Nanobody mutants against an actinomycete glycosyltransferase

The target is a glycosyltransferase family 2 protein from Actinomycetes, possibly a single domain of it.

Target sequence: MTEVADRVTVVMITHNRRAELERTLKHMTSLSDEAPIVLVDNASTDGTVEMVRDLFPEVRLLALSENLGGVARNRAVDIVTTPYVAFCDDDTRWQEGALSLGAARLDA

Starting nanobody, numbered sequentially along the chain: QVQLVESGGGLVQAGGSLRLSCAASGYTDSIGWVGWFRQAPGKEREGVAAMDWKYGFTLYADSVKGRFTISRDKGKNTVYLQMDSLKPEDTATYYCAADVVYSESGEWEHWGQGTQVTVSS

In silico complex, binder last:
């Protein structure tokens, strides 16, 4: 387990953006930081939930029964156990090392 | 070259909300990260929230997750900290900070003067 995986949990929300989310999760899960990812699905109807369960079993999926918009991210906050929480959009693809840098910035 | 000025602090009852602002001026095109720190009397300064300026992702300390939100308005060169569900433990001087692209260490090059937040029970 990497230093970042002990310090930062990534929280992401999505709604009916299956193709974009797949590309983002492929990128984010390929990073060496191995930070835990919690995905909150705002009641997608386009196959998003099935895709995540099939292709990204390492992602912790919270599938909601209704679309709560941006406040859906709060459903993930209670299960986060790392000292830092990172929020991003379902199309954010930062580069290798970005989470480590962000945690170091807050530790300062 | 970068100057930061905080505003929006004050006295608020527990459970209440405040929105802090941090206006940046000078060579703001070089900003890499922005963040908020706080320091209570007799305690060490601690990081509260940070934002990557380019990609916009945000990080928060566990003690404020779900309650505080960092955001920005690039058109106004302003960073905000929305503080909801405030607790007496949040009482502190809050500082805005920025670093620049190509900073070599983890050091924040620019700091504001601070704004006081006091949360009464």
């Amino acid at each position: 387990m990497t230093e970042v995986a002990d310090r930062v949990t990534v929280v992401m929300i999505t709604h009916n953006r299956r193709a974009e989310l797949e590309r983002t999760l492929k990128h984010m899960t390929s990073l060496s930081d191995e930070a835990p990812i919690v995905l909150v699905d705002n009641a997608s109807t386009d196959g998003t939930v099935e895709m995540v369960r099939d292709l990204f079993p390492e992602v912790r999926l919270l599938a909601l029964s209704e679309n709560l918009g941006g406040v859906a991210r709060n459903r993930a906050v209670d299960i986060v156990t790392t000292p830092y929480v990172a929020f991003c959009d379902d199309d954010t693809r930062w580069q290798e090392g970005a989470l480590s840098l962000g945690a170091a910035r807050l530790d300062a | 070259q970068v100057q930061l000025v905080e505003s929006g602090g004050g006295l608020v009852q527990a459970g209440g909300s405040l929105r802090l602002s941090c206006a940046a001026s000078g060579y703001t095109d070089s900003i890499g990260w922005v963040g908020w720190f706080r320091q209570a009397p007799g305690k060490e300064r601690e990081g509260v929230a940070a934002m990557d300026w380019k990609y916009g992702f945000t990080l928060y300390a566990d003690s404020v997750k779900g309650r505080f939100t960092i955001s920005r308005d690039k058109g106004k060169n302003t960073v905000y900290l929305q503080m909801d569900s405030l607790k007496p433990e949040d009482t502190a001087t809050y500082y805005c900070a920025a670093d620049v692209v190509y900073s070599e260490s983890g050091e924040w090059e620019h700091w504001g003067q601070g704004t006081q937040v006091t949360v009464s029970s």

All structures and binding changes here are computed predictions, not laboratory measurements.

Problem: Do the binder mutations A50Q, T58G and S105T damage the interface with the target?

Solution: Yes, predicted binding suffers, and the parent sequence stays. In CDR2, A50 rests against the target's L106, and T58 pairs backbone to backbone with the target's F87. S105 in CDR3 has no stable contact. Glutamine may crowd L106 and glycine may loosen the pairing, but the mutant has no reliable pose to confirm either idea.

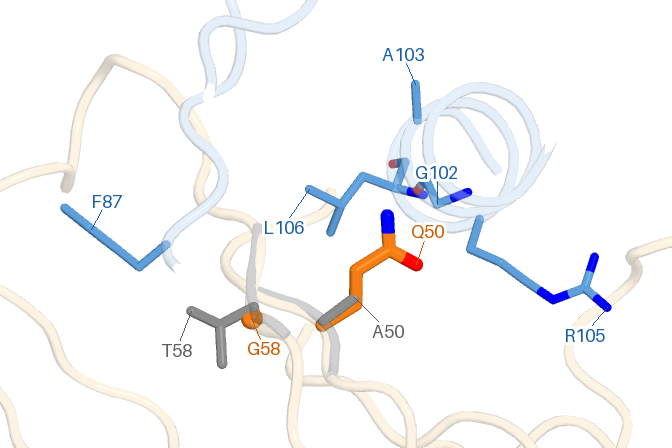
T58G and A50Q, overlaid on the parent's pose near target F87, R105 and L106, with old side chains gray, new ones orange and target residues blue. In every panel, a dashed line is a polar contact in that particular model; the text counts only contacts that most of the models share.

Problem: Is the A50N, L59K, G106K mutant a poorer binder than the parent sequence?

Solution: Yes, it is predicted to be poorer and is dropped. L59 in CDR2 lies against the target's V8, A86 and G102, a nonpolar patch that probably disfavors lysine's charge. Asparagine puts a polar group where A50 meets target L106, and G106 in CDR3 only grazes the target. Without a dependable pose, the blame cannot be divided.

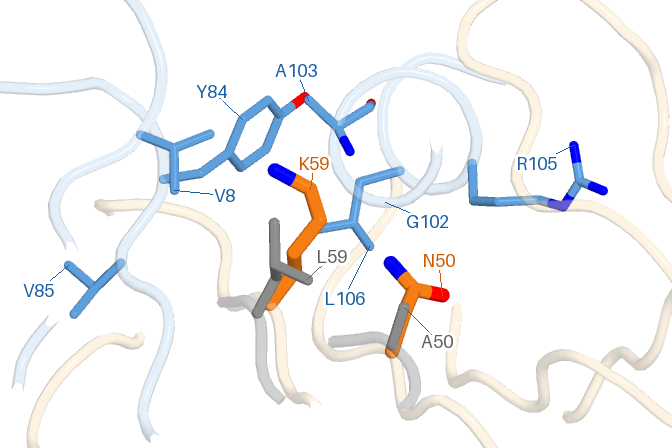
L59K and A50N, overlaid on the parent's pose near target V8, Y84, G102 and L106.

Problem: Is Y55N deleterious to binding?

Solution: No, it is computed to be about neutral and is not adopted. Neither side chain at this CDR2 position holds a steady contact. The binder's F57 loses touch with target A98, apparently at little cost.

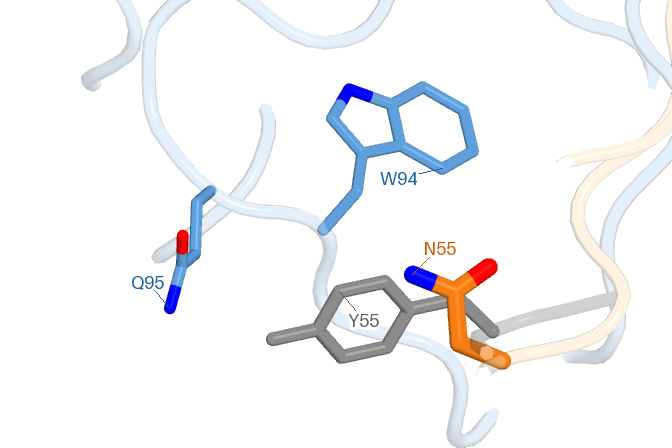
Y55N near target W94 and Q95.

Problem: Does K54V harm the interface?

Solution: No, binding likely holds, and the parent sequence is unchanged. Neither lysine nor valine at this CDR2 position engages the target consistently, which may be why the charge is dispensable.

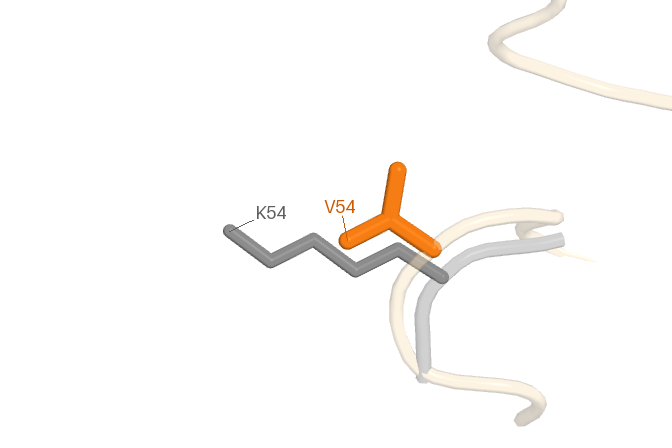
K54V, with no target residue close enough to draw.

Problem: Does the Y55F, D99E mutant bind less well than the parent sequence?

Solution: Yes, it is predicted to bind less well and is set aside. D99 in CDR3 lies against the target's R105 and forms a salt bridge with it, while Y55 has no lasting contact. Glutamate keeps the charge but is longer, which may spoil the fit. That remains a guess, since the mutant has no trustworthy pose.

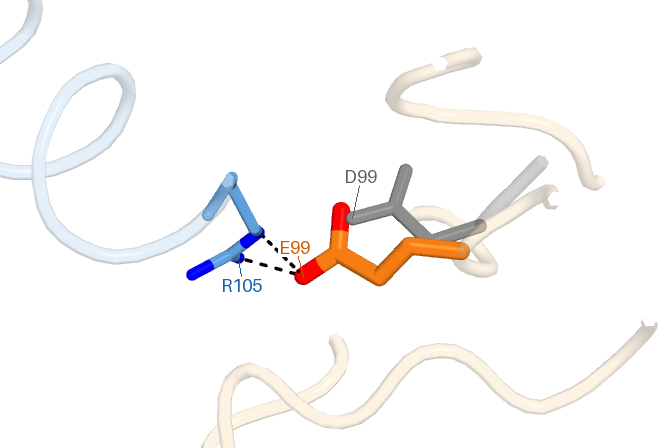
D99E beside target R105.

Problem: Are Y55G, G56Y and V100H together deleterious?

Solution: No, they are predicted to be advantageous, and this mutant becomes the parent sequence. None of the old residues has a steady contact. Now Y56 in CDR2 leans on T92 in a target loop, H100 in CDR3 brushes target R105, and G55 remains free. Added contact or an altered loop shape could be responsible, so no single mutation earns the credit.

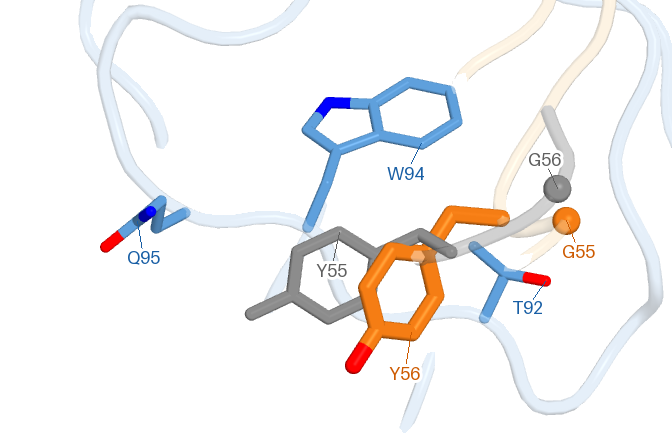
G56Y and Y55G near target T92, W94 and Q95.

Problem: Do W33E and T58Y damage the interface?

Solution: Yes, binding likely suffers greatly, and both are discarded. W33 in CDR1 covers G102 and R105 on a target helix. Glutamate could attract the arginine but cannot supply tryptophan's broad face. Tyrosine also adds bulk where T58 pairs with target F87. No convincing pose emerges to distinguish these explanations.

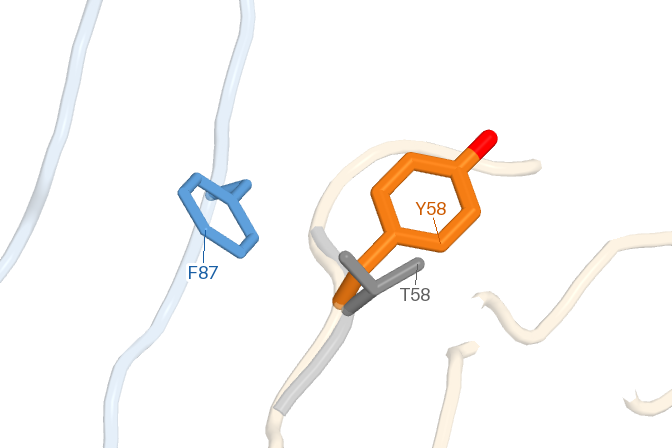
T58Y beside target F87.

Problem: Is the W53Y mutant a poorer binder than the parent sequence?

Solution: No, it is predicted to be a much better binder and becomes the new parent. Neither ring at this CDR2 position contacts the target steadily. Elsewhere, the binder's W33 gains contact with target L101, Y56 with W94, and L59 with Y84. The smaller ring may let its neighbors settle more closely, though that effect is indirect and inferred.

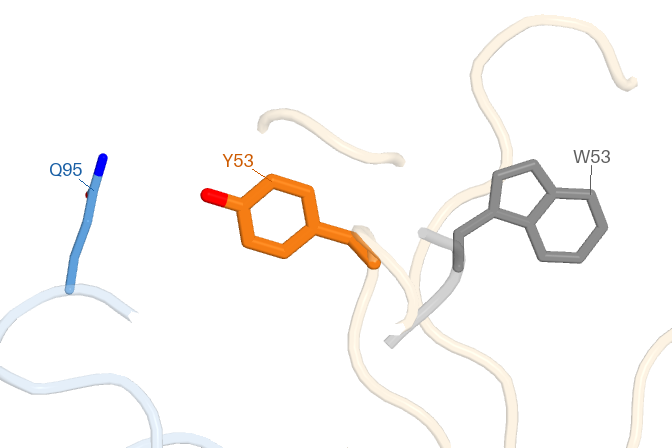
W53Y near target Q95.

Problem: Is the combination of F57W, S103W and E104W deleterious?

Solution: Yes, it is strongly deleterious in the model and is rejected. F57 in CDR2 nestles against the target's W94, A98 and L99. In CDR3, S103 makes a backbone hydrogen bond to target R105, and E104 skims L101 and R105. The tryptophans may be too bulky, but there is no reliable pose to show where.

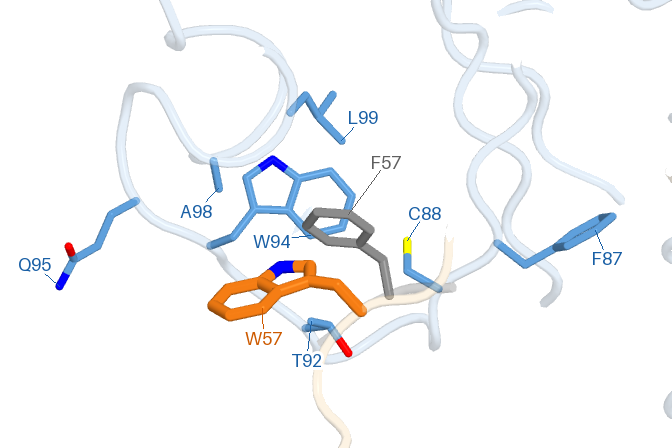
F57W, overlaid on the parent's pose near target W94, A98 and L99.

Problem: Do A50G, Y56L and L59V hurt the interface?

Solution: Yes, predicted binding falls sharply, so the parent sequence stays. G50 hardly reaches target L106, and L56 keeps target T92 but loses W94. V59 retains target Y84 and L106 while giving up V8, A86 and G102. The binder's W33 also loses target L101, and its D99 and E107 lose contacts with R105. Together, the smaller side chains probably leave the interface underfilled.

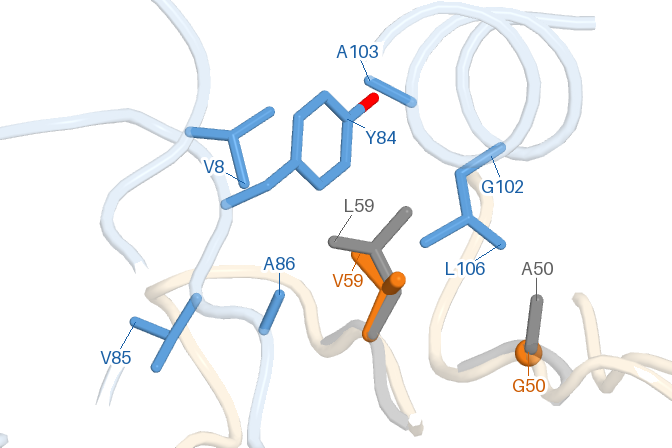
L59V and A50G near target V8, Y84, A86, G102 and L106.

Problem: Is the Y56G, E107D mutant a weaker binder than the parent sequence?

Solution: No, it is predicted to be stronger, and both mutations are carried forward. Restoring glycine trades Y56's packing on target T92 and W94 for faint contact with F87, C88 and T92. D107 in CDR3 keeps the backbone hydrogen bond to target R105, and framework F37 gains contact with target A108. The contacts do not clearly explain the gain, but the ring at 56 appears unnecessary.

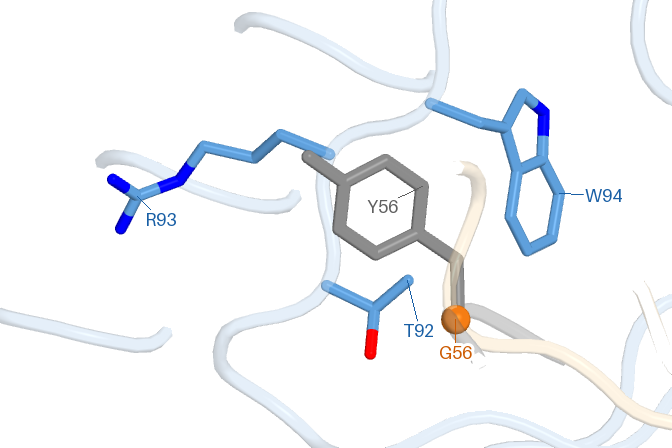
Y56G near target T92, R93 and W94.

Problem: Is L59P detrimental to binding?

Solution: Yes, the predicted loss is large, and leucine stays. L59 spans the target's V8, Y84, A86, G102 and L106, whereas proline touches only L106. The binder's T58 loses its pairing with target F87, and K65 its hydrogen bond to target V80. F57 picks up target A86 and G102, evidently without compensating. Proline probably both underfills the site and distorts the strand.

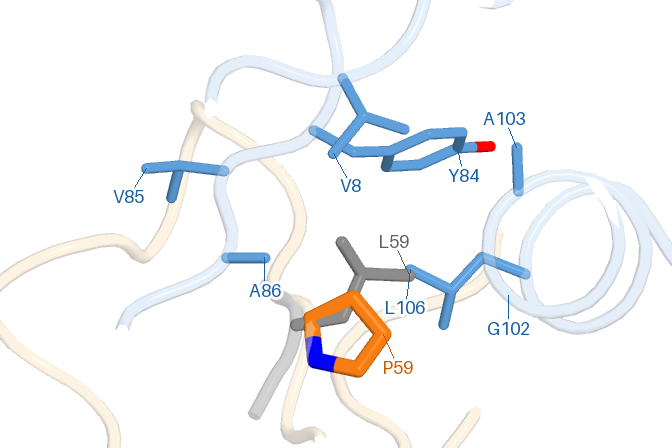
L59P near target V8, Y84, A86, G102 and L106.

Problem: Do D99E, S103R and S105T damage the interface?

Solution: Yes, binding likely suffers badly, and none is kept. E99 preserves the salt bridge to target R105 but not the packing. The backbone hydrogen bonds from the binder's S103 and S105 to that arginine disappear, and R103 brings a like charge nearby. Binder F57 gains target C88, but W33 loses L101 and F37 loses L106 and A108. The salt bridge alone seems insufficient.

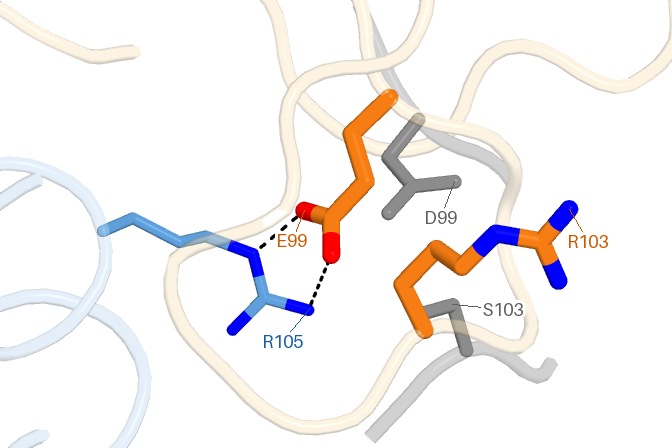
D99E and S103R beside target R105.

Problem: Is the L59H, G106L mutant a poorer binder than the parent sequence?

Solution: Yes, it is predicted to be far poorer and is dropped. Histidine puts a polar ring into L59's largely nonpolar site. The binder's G106 lightly touches target L101, A104, R105 and A108, perhaps leaving little room for leucine. With no credible pose, either mutation could be responsible.

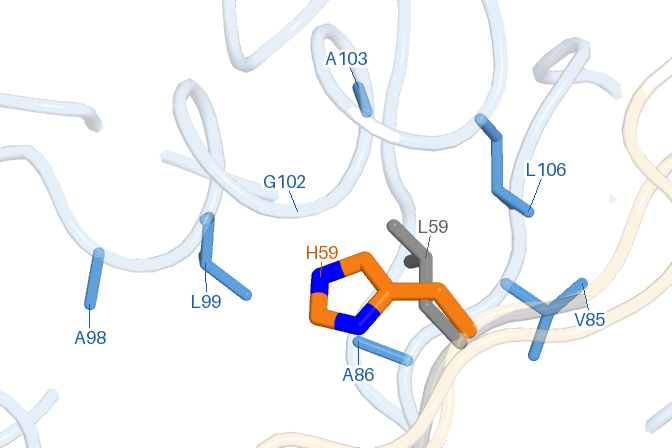
L59H near target A86, G102 and L106.

Problem: Is S105P deleterious?

Solution: Yes, it is computed to be severely deleterious, so serine remains. Proline packs against target L101 and R105 but loses serine's backbone hydrogen bond to R105. The binder's W33 loses target L101, and F37 loses L106 and A108. The rigid ring probably reshapes CDR3, costing more than its new packing repays.

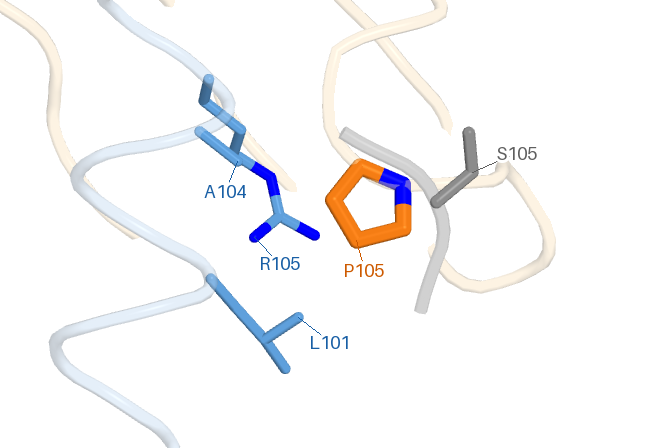
S105P near target L101, A104 and R105.

Problem: Does L59V damage the interface?

Solution: Yes, predicted binding suffers greatly, and the parent sequence stands. Valine still meets target A86, G102 and L106 but no longer reaches V8 or Y84. Since both side chains are hydrophobic, leucine's length and shape seem to matter too.

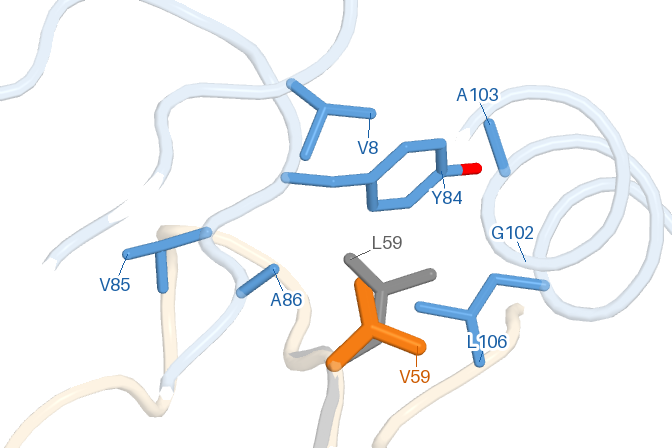
L59V near target V8, Y84, A86, G102 and L106.

The best design carries W53Y, Y55G, V100H and E107D, with position 56 back at glycine. It has a confidently modelled interface and is predicted to bind far better than the starting nanobody.

Final sequence: QVQLVESGGGLVQAGGSLRLSCAASGYTDSIGWVGWFRQAPGKEREGVAAMDYKGGFTLYADSVKGRFTISRDKGKNTVYLQMDSLKPEDTATYYCAADHVYSESGDWEHWGQGTQVTVSS

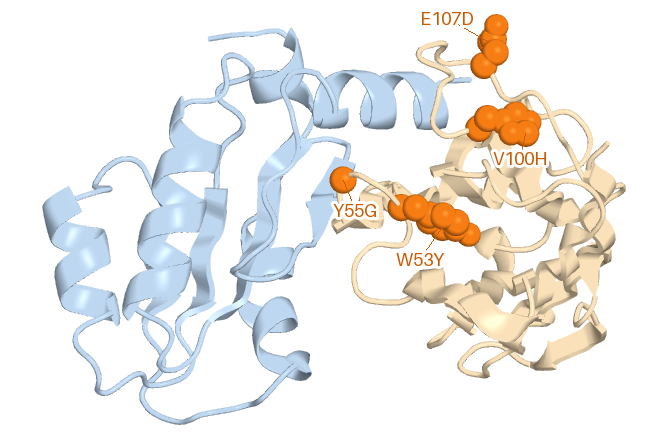
The final complex, with the target pale blue, the binder pale orange and side chains that differ from the start as orange spheres.

The predictions favor a binder whose T58, Y60 and D62 pair through their backbones with the target's F87, V85 and P83, while K65 hydrogen-bonds to the backbone of target V77 and V80. Leucine at 59 bridges the target's strands and helix, flanked by aromatic F57 on target W94, A98 and L99 and small A50 on L106. The binder's W33 and F37 cover the target's C-terminal stretch. Target R105 is best met by a short acid at binder position 99, packing from W33 and W108, and backbone hydrogen bonds from S103, S105 and D107.

Away from direct contact, the predictions favor tyrosine over tryptophan at binder position 53 and tolerate the single changes tried at 54 and 55. They disfavor proline at 59 or 105 and valine at 59. Less certainly, because these come only in combinations, they disfavor polar residues at 50 and 59, glutamate at 33 or 99, and added bulk at 57, 58 and the CDR3 positions around the target's arginine.